Researcher: The target is a bacterial DUF3892 domain-containing protein: MADARVTCISKPNPQSPHEHITHLGNPAADWMWTREQVIQSIDAKTNTFYVLDPSTGKRADIGVVRDAGKAPYLRTHADGRWNNNLLALNQCPL

The starting antibody Fv is: VH: EVQLQQFGAELVKPGASVKISCKASGYTFTDYNMDWVKQSHGKSLEWIGDIDPVDGDTVYNQKFKGKATLTVDKSSSTAYMELRSLTSEDTAIYYCARKKGSGLDHWGQGTSVTVSS VL: DIVMTQSPSSLSVSAGEKVTMSCKSSQSIYKDVPQADLLAWYQQKPGQPPKLLISGASKRASGVPDRFTGSGSGTDFTLTISSVQAEDLAVYYCQNNKDRRGTFGAGTKLELK

Predicted complex (target, then binder):
Amino acid sequence: MADARVTCISKPNPQSPHEHITHLGNPAADWMWTREQVIQSIDAKTNTFYVLDPSTGKRADIGVVRDAGKAPYLRTHADGRWNNNLLALNQCPL
Amino acid sequence: EVQLQQFGAELVKPGASVKISCKASGYTFTDYNMDWVKQSHGKSLEWIGDIDPVDGDTVYNQKFKGKATLTVDKSSSTAYMELRSLTSEDTAIYYCARKKGSGLDHWGQGTSVTVSS
Amino acid sequence: DIVMTQSPSSLSVSAGEKVTMSCKSSQSIYKDVPQADLLAWYQQKPGQPPKLLISGASKRASGVPDRFTGSGSGTDFTLTISSVQAEDLAVYYCQNNKDRRGTFGAGTKLELK
């Protein structure tokens, strides 16, 4: 089981919401996974994923959001609340 | 364009301490861990430790615990290594190197530390 | 700690010959994220810092000639130079990088006859 830091995301536009994130990655650790791979890994409890705030070092874990009738997507949470730390990440390199 | 700048030489006396700097440029300093590597003249590479520049968290080779202290200054994109209680066994070239995935993809030119008795 | 054992300690070959060298880890260095063996190979020429040749056991770094090939998995790794050239005279090191612990092998010195 790995505890993997995410440092980049892929989405179509800077204004794209969490639901439009297609990839999560860490170029410094040489990986980029599809959101489906990350969701599958979280659901299977094989790996955990998180974001760090580079200025404070504070951690936010990545979880799966499941709204009835909609495709699941990924979002960060801390202190029992969802937050937007995942959206603040830079675009993954192509 | 990634560069790791180290100064070339330090001459120090036994028992003293030295602090070596490694100035990073050409990339986002907080995205990559920095490793430090020792090489005595004519000898193999020895890994000293790794520092995460986000929070200053370190992992050390057990051989260098108590000898080396790794720090960073995020505002200047500079990594530091302090060597304490120097002896002749500490005479070596010391490299900083950026960690990317499973490898150290950029290296400083090294700082030669000479401990004269 | 993971121990990296390189063999042989030195090789002497003629230009144009194929060279192989071994690196063995004391335990697996595979990680599920990024689904790779966290092994690197370096070339160090006299008076220079090391240069990354291979990461992820088999991924050639940018600018490294095709004659350099990394292979192996689990605990047994090999660096191959398909046709040795004069500029390949160097010491070659392997390094594990699992769990932020970047331990090196002792090196294999390549000499030309």

Where do they meet?

Modeller: With each chain numbered sequentially, VL CDR-L1 rests on a largely hydrophobic target patch around Trp31 and Trp33. VH CDR-H1 and CDR-H3 meet the short helix at target Ala28, while CDR-H2 lies against target Leu52 and Pro54. Every structure and binding change here comes from a model's prediction, with nothing measured. Each variant is compared with the reference, the best design so far.

Researcher: What do VH Asp31Gln in CDR-H1 and VL Val33Asp in CDR-L1 do together?

Modeller: They are predicted to weaken binding, and the variant has no reliable placement. VH Asp31 only grazes target Ala28, whereas VL Val33 nestles among target Ala2, Ala4, Trp31, Trp33 and Asn47. Burying a charge there could be costly, though neither swap is isolated.

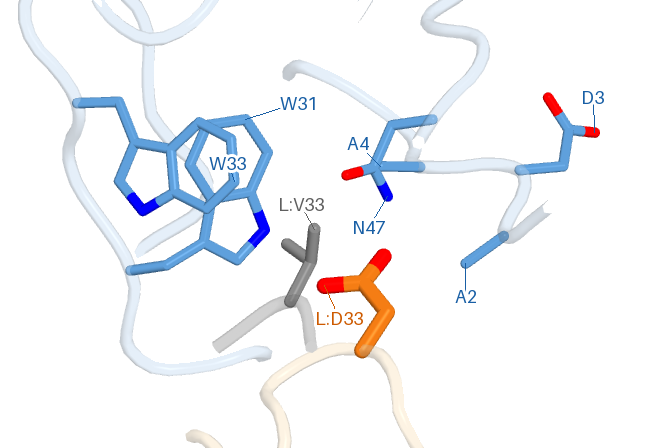
VL Val33Asp near target Trp31, Trp33 and Asn47, with the old side chain gray, the new one orange and target residues blue. In every panel, a dashed line is a polar contact in that particular model; the text follows the consensus of the predictions, so the two can differ.

Researcher: And VL Lys31His with Asp32Gly, both in CDR-L1?

Modeller: The modelled interface deteriorates, leaving the pose uncertain. Originally VL Lys31 brushes target Ala2, and VL Asp32 brushes target Trp33 and Asn47. Such light contacts explain little, although glycine might loosen the loop.

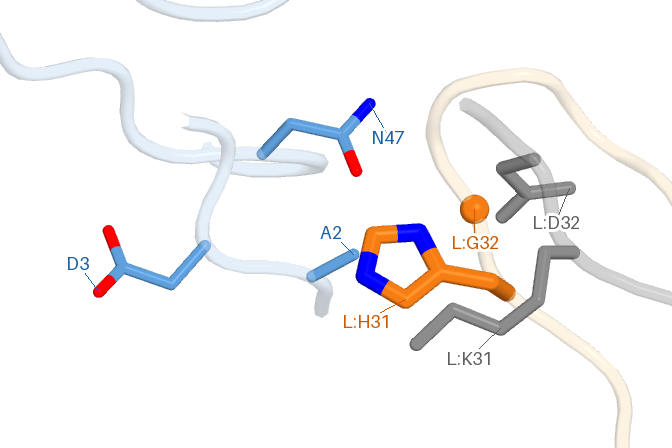
VL Lys31His and Asp32Gly near target Ala2, Asp3 and Asn47.

Researcher: What about VH Asp55His in CDR-H2?

Modeller: Predicted binding is essentially unchanged, so the reference stays. The aspartate has no lasting contact, while histidine lies against target Leu52 and Gly57 and hydrogen-bonds to the Gly57 backbone. Extra contacts need not bring a net gain.

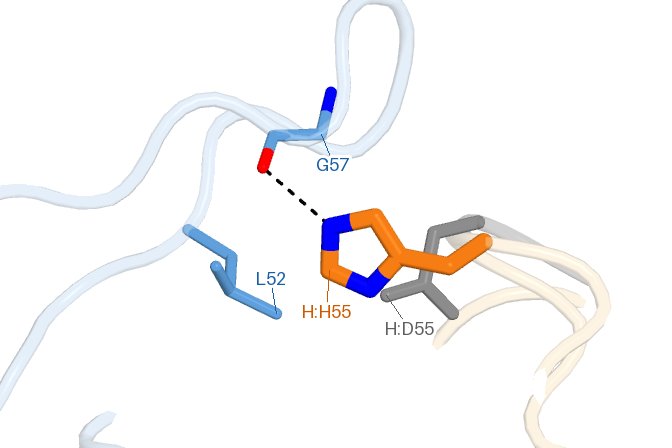
VH Asp55His beside target Leu52 and Gly57.

Researcher: How does VH Tyr32Phe in CDR-H1 fare?

Modeller: It is computed to be unfavorable, with no dependable pose. Tyrosine leans on target Ala28, and phenylalanine keeps the ring, so the hydroxyl seems to matter in a way the contacts don't reveal.

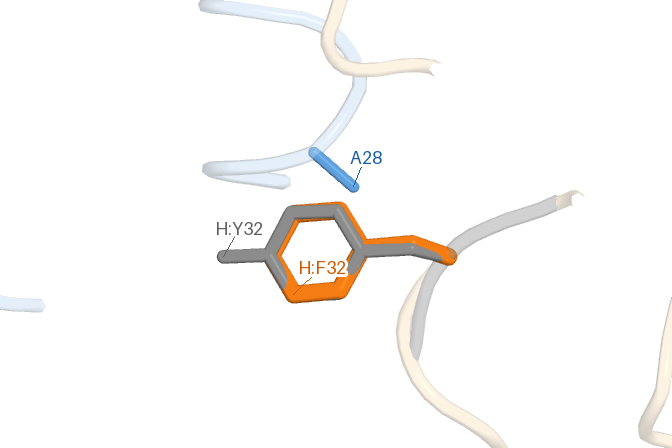
VH Tyr32Phe near target Ala28, overlaid on the earlier design's pose.

Researcher: And VH Val54Gly in CDR-H2?

Modeller: The swap is predicted to weaken binding, and the docking becomes uncertain. Valine fits against target Leu52 and Pro54. Glycine has no side chain to cover these nonpolar residues and may also make the loop floppier.

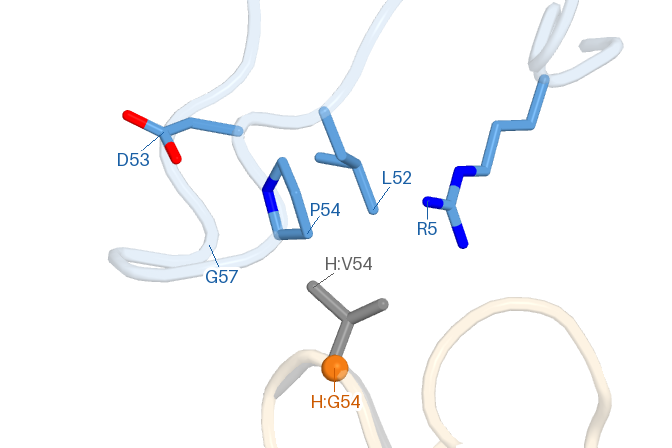
VH Val54Gly near target Leu52 and Pro54, superimposed on the earlier design's pose.

Researcher: What happens with VL Asp32Asn alone?

Modeller: The modelled interface deteriorates and no trustworthy arrangement emerges. Aspartate only skims target Trp33 and Asn47, but asparagine is nearly the same size, so the negative charge may matter, perhaps for the loop's shape.

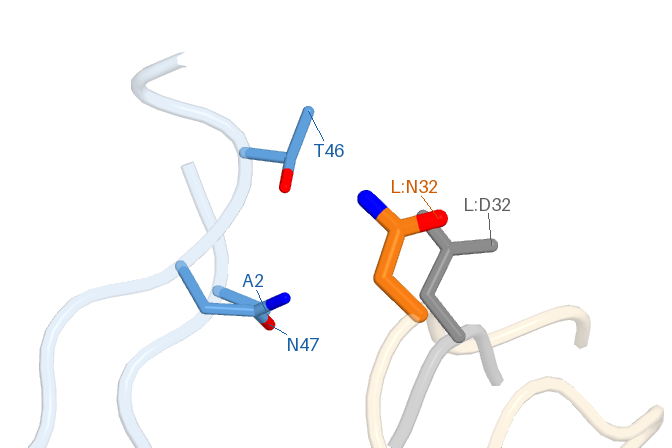
VL Asp32Asn near target Ala2, Thr46 and Asn47.

Researcher: Suppose VH Asp55His is paired with VL Val33Ile?

Modeller: The pair is predicted to strengthen binding and becomes the reference. VH His55 repeats its contacts with target Leu52 and Gly57. VL Ile33 gives up target Ala2 and Ala4, keeps Trp31, Trp33 and Asn47, and reaches Phe49. Elsewhere, VH Thr30 gains a backbone hydrogen bond to target Arg5 and touches Pro54, while VH Asp31 forms a salt bridge with target Arg5. Since histidine alone is neutral, the larger hydrophobic side chain probably helps in this aromatic patch, though it may need the histidine too.

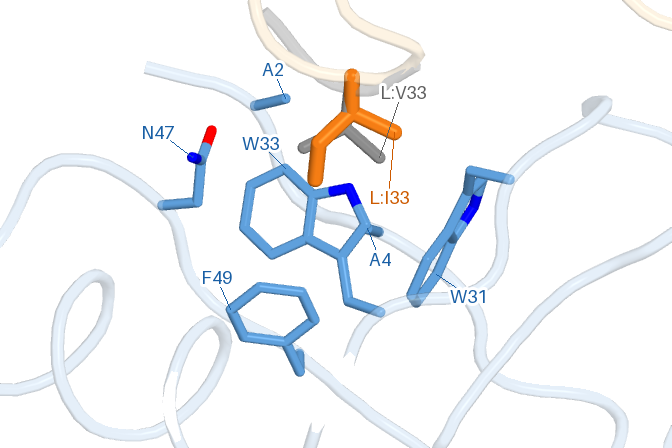
VL Val33Ile among target Trp31, Trp33, Asn47 and Phe49.

Researcher: From there, what about VH His55Asn with VH Gly101Tyr in CDR-H3?

Modeller: They are computed to be strongly unfavorable, and the model cannot settle on a pose. In the reference, VH His55 engages target Leu52 and Gly57, and VH Gly101 hydrogen-bonds to target Ala28, backbone to backbone. Tyrosine may crowd that close approach, but either swap could be responsible.

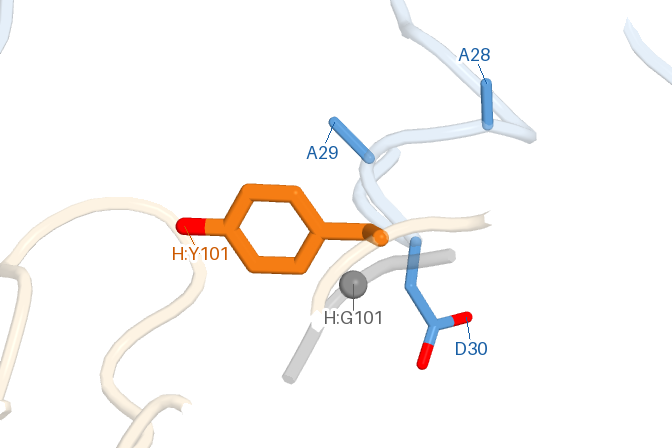
VH Gly101Tyr near target Ala28, Ala29 and Asp30.

Researcher: And VH Thr30Trp in CDR-H1 with VH Lys100Ile in CDR-H3?

Modeller: The modelled interface deteriorates sharply, with no credible placement. VH Thr30 normally meets target Arg5 and Pro54. VH Lys100 hydrogen-bonds to the target Pro27 backbone, rests on Ala28 and pairs with the charge of target Asp30. Isoleucine can make neither polar bond, a plausible cause, though tryptophan's share is unknown.

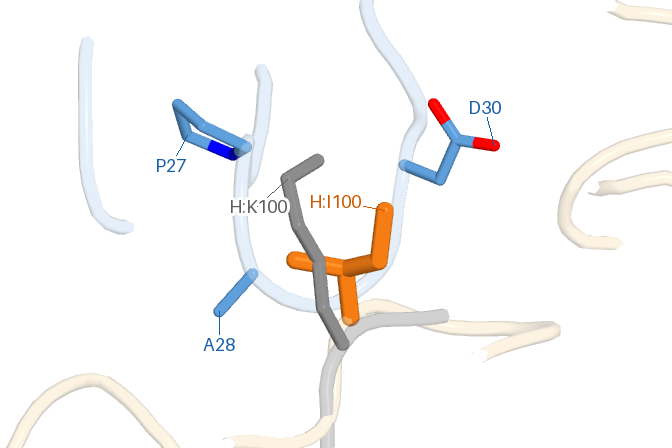
VH Lys100Ile near target Pro27, Ala28 and Asp30.

Researcher: What does VH Asp31Asn do?

Modeller: Computed binding holds about level, and aspartate stays. The salt bridge to target Arg5 becomes a hydrogen bond, and asparagine also touches target Thr7. A neutral polar partner apparently serves as well here.

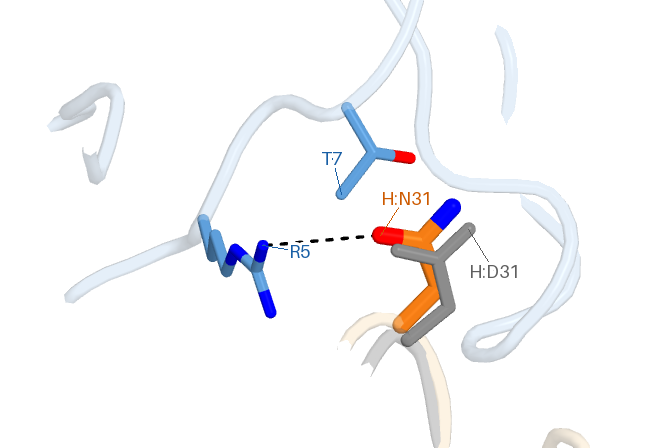
VH Asp31Asn beside target Arg5 and Thr7.

Researcher: How about VH Lys100Leu with Gly101Leu?

Modeller: They are predicted to weaken binding greatly, leaving the docking unresolved. Leucine cannot replace the lysine's bonds to target Pro27 and Asp30, and a second leucine adds bulk where glycine approaches target Ala28. Either or both could explain it.

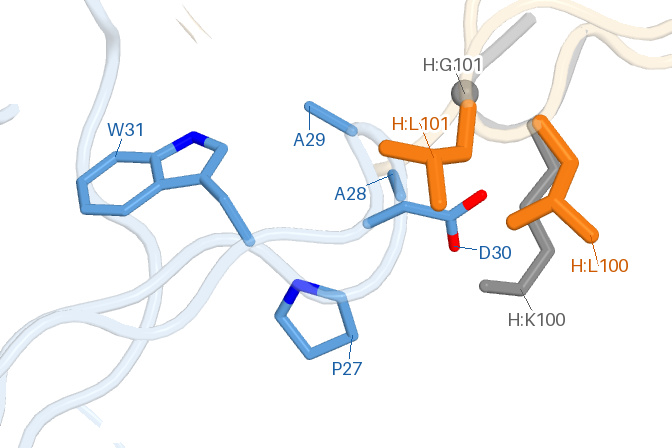
VH Lys100Leu and Gly101Leu near target Pro27, Ala28 and Asp30, overlaid on the earlier design's pose.

Researcher: And VH Lys100Arg?

Modeller: That is computed to be unfavorable. Arginine keeps the lysine's contacts with target Pro27, Ala28 and Asp30, yet VH Val54 loses touch with target Pro54. The larger charged group may shift the Fv, so charge alone seems insufficient.

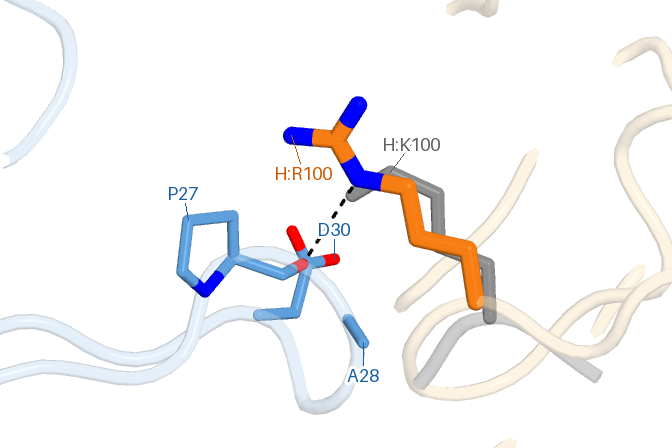
VH Lys100Arg beside target Pro27, Ala28 and Asp30.

Researcher: What comes of VH Thr30Asp?

Modeller: The modelled interface deteriorates. The position lets go of target Arg5 and Pro54. The VH Asp31 salt bridge also disappears, as do the hydrogen bonds from VH His55 and framework Lys74 to the target backbone at Gly57 and Pro54. A carboxylate probably sits poorly against the proline ring and unsettles its neighbours.

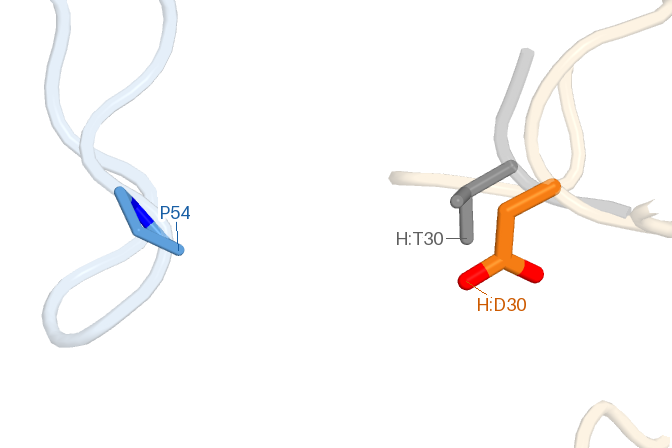
VH Thr30Asp near target Pro54.

Researcher: And VH Asp52Glu in CDR-H2?

Modeller: It is predicted to strengthen binding greatly, making this the new reference. Neither residue keeps a steady hold on the target, so contacts don't explain the gain. The longer side chain might support the loop carrying VH Val54 and His55, but that is conjecture.

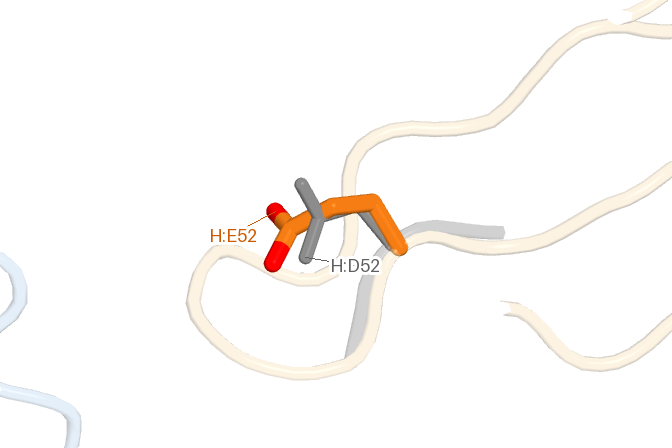
VH Asp52Glu, with no target residue close enough to draw.

Researcher: What about VH Ser102Arg in CDR-H3?

Modeller: This is computed to be highly unfavorable. Serine scarcely reaches target Asp30, while arginine presses against it and forms a salt bridge. However, VH Lys100 loses its hydrogen bond to the target Pro27 backbone. A second cation at the same aspartate may displace the lysine.

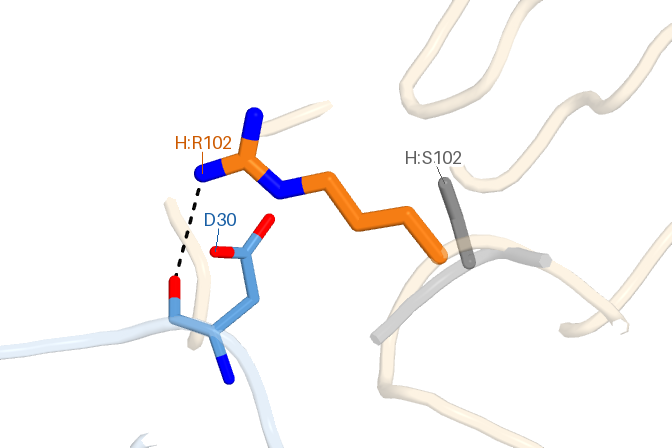
VH Ser102Arg beside target Asp30.

Researcher: And VL Gln35Lys in CDR-L1 with VL Ala61Gln in CDR-L2?

Modeller: The modelled interface improves, and both swaps join the reference. Lysine lies against target Trp33 as glutamine does, VL position 61 makes no persistent contact either way, and VH Asp31 now touches target Thr7. A positive charge can suit a tryptophan ring, but the credit cannot be assigned to either swap.

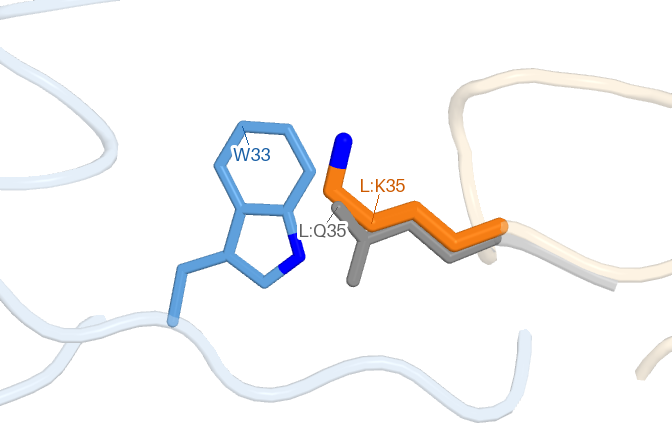
VL Gln35Lys beside target Trp33.

Researcher: How does VH Thr30Tyr compare?

Modeller: Predicted binding barely moves, so threonine stays. Tyrosine preserves both the backbone hydrogen bond to target Arg5 and the contact with Pro54. There appears to be room for a ring, without any reward for it.

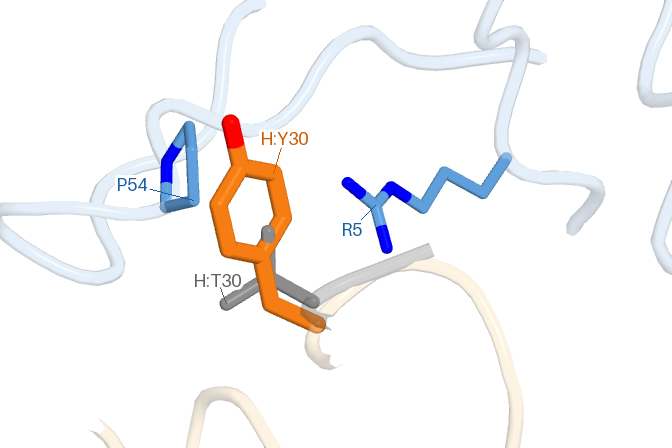
VH Thr30Tyr beside target Arg5 and Pro54.

Researcher: Which design comes out best overall?

Modeller: The one carrying VH Asp52Glu and Asp55His with VL Val33Ile, Gln35Lys and Ala61Gln. Its interface is confidently modelled, and its predicted binding is far stronger than the starting design's. Its sequence is: VH: EVQLQQFGAELVKPGASVKISCKASGYTFTDYNMDWVKQSHGKSLEWIGDIEPVHGDTVYNQKFKGKATLTVDKSSSTAYMELRSLTSEDTAIYYCARKKGSGLDHWGQGTSVTVSS VL: DIVMTQSPSSLSVSAGEKVTMSCKSSQSIYKDIPKADLLAWYQQKPGQPPKLLISGASKRQSGVPDRFTGSGSGTDFTLTISSVQAEDLAVYYCQNNKDRRGTFGAGTKLELK

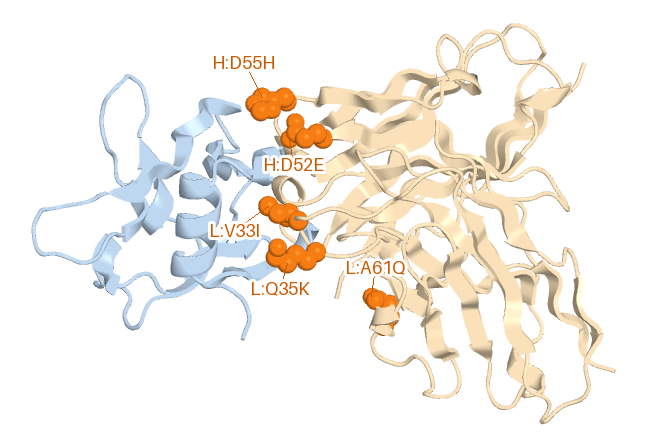
The final complex, with the target pale blue, the binder pale orange and side chains that differ from the start as orange spheres.

Researcher: So what does this target want from a binder?

Modeller: At the target's Trp31, Trp33 and Phe49 patch, the predictions favor a branched hydrophobic residue, VL Ile33. It is flanked by VL Lys35 and by VL Asp32, which hydrogen-bonds to target Asn47 in the final model. Around target Pro27 to Asp30, they favor VH Lys100, Tyr32 and small residues at VH 101 and 102. Target Leu52 and Pro54 suit nonpolar VH Val54, with VH His55 and Lys74 bonding to the nearby backbone and VH Glu52 helping without direct contact. Near target Arg5, threonine or tyrosine serves at VH 30, and aspartate or asparagine at VH 31.

The predictions argue against aspartate at VH 30, arginine at VH 100 or 102, and removing the VH Val54 side chain, the VH Tyr32 hydroxyl or the VL Asp32 charge. On evidence from paired swaps only, they also disfavor aspartate at VL 33 and bulky hydrophobic residues at VH 100 and 101.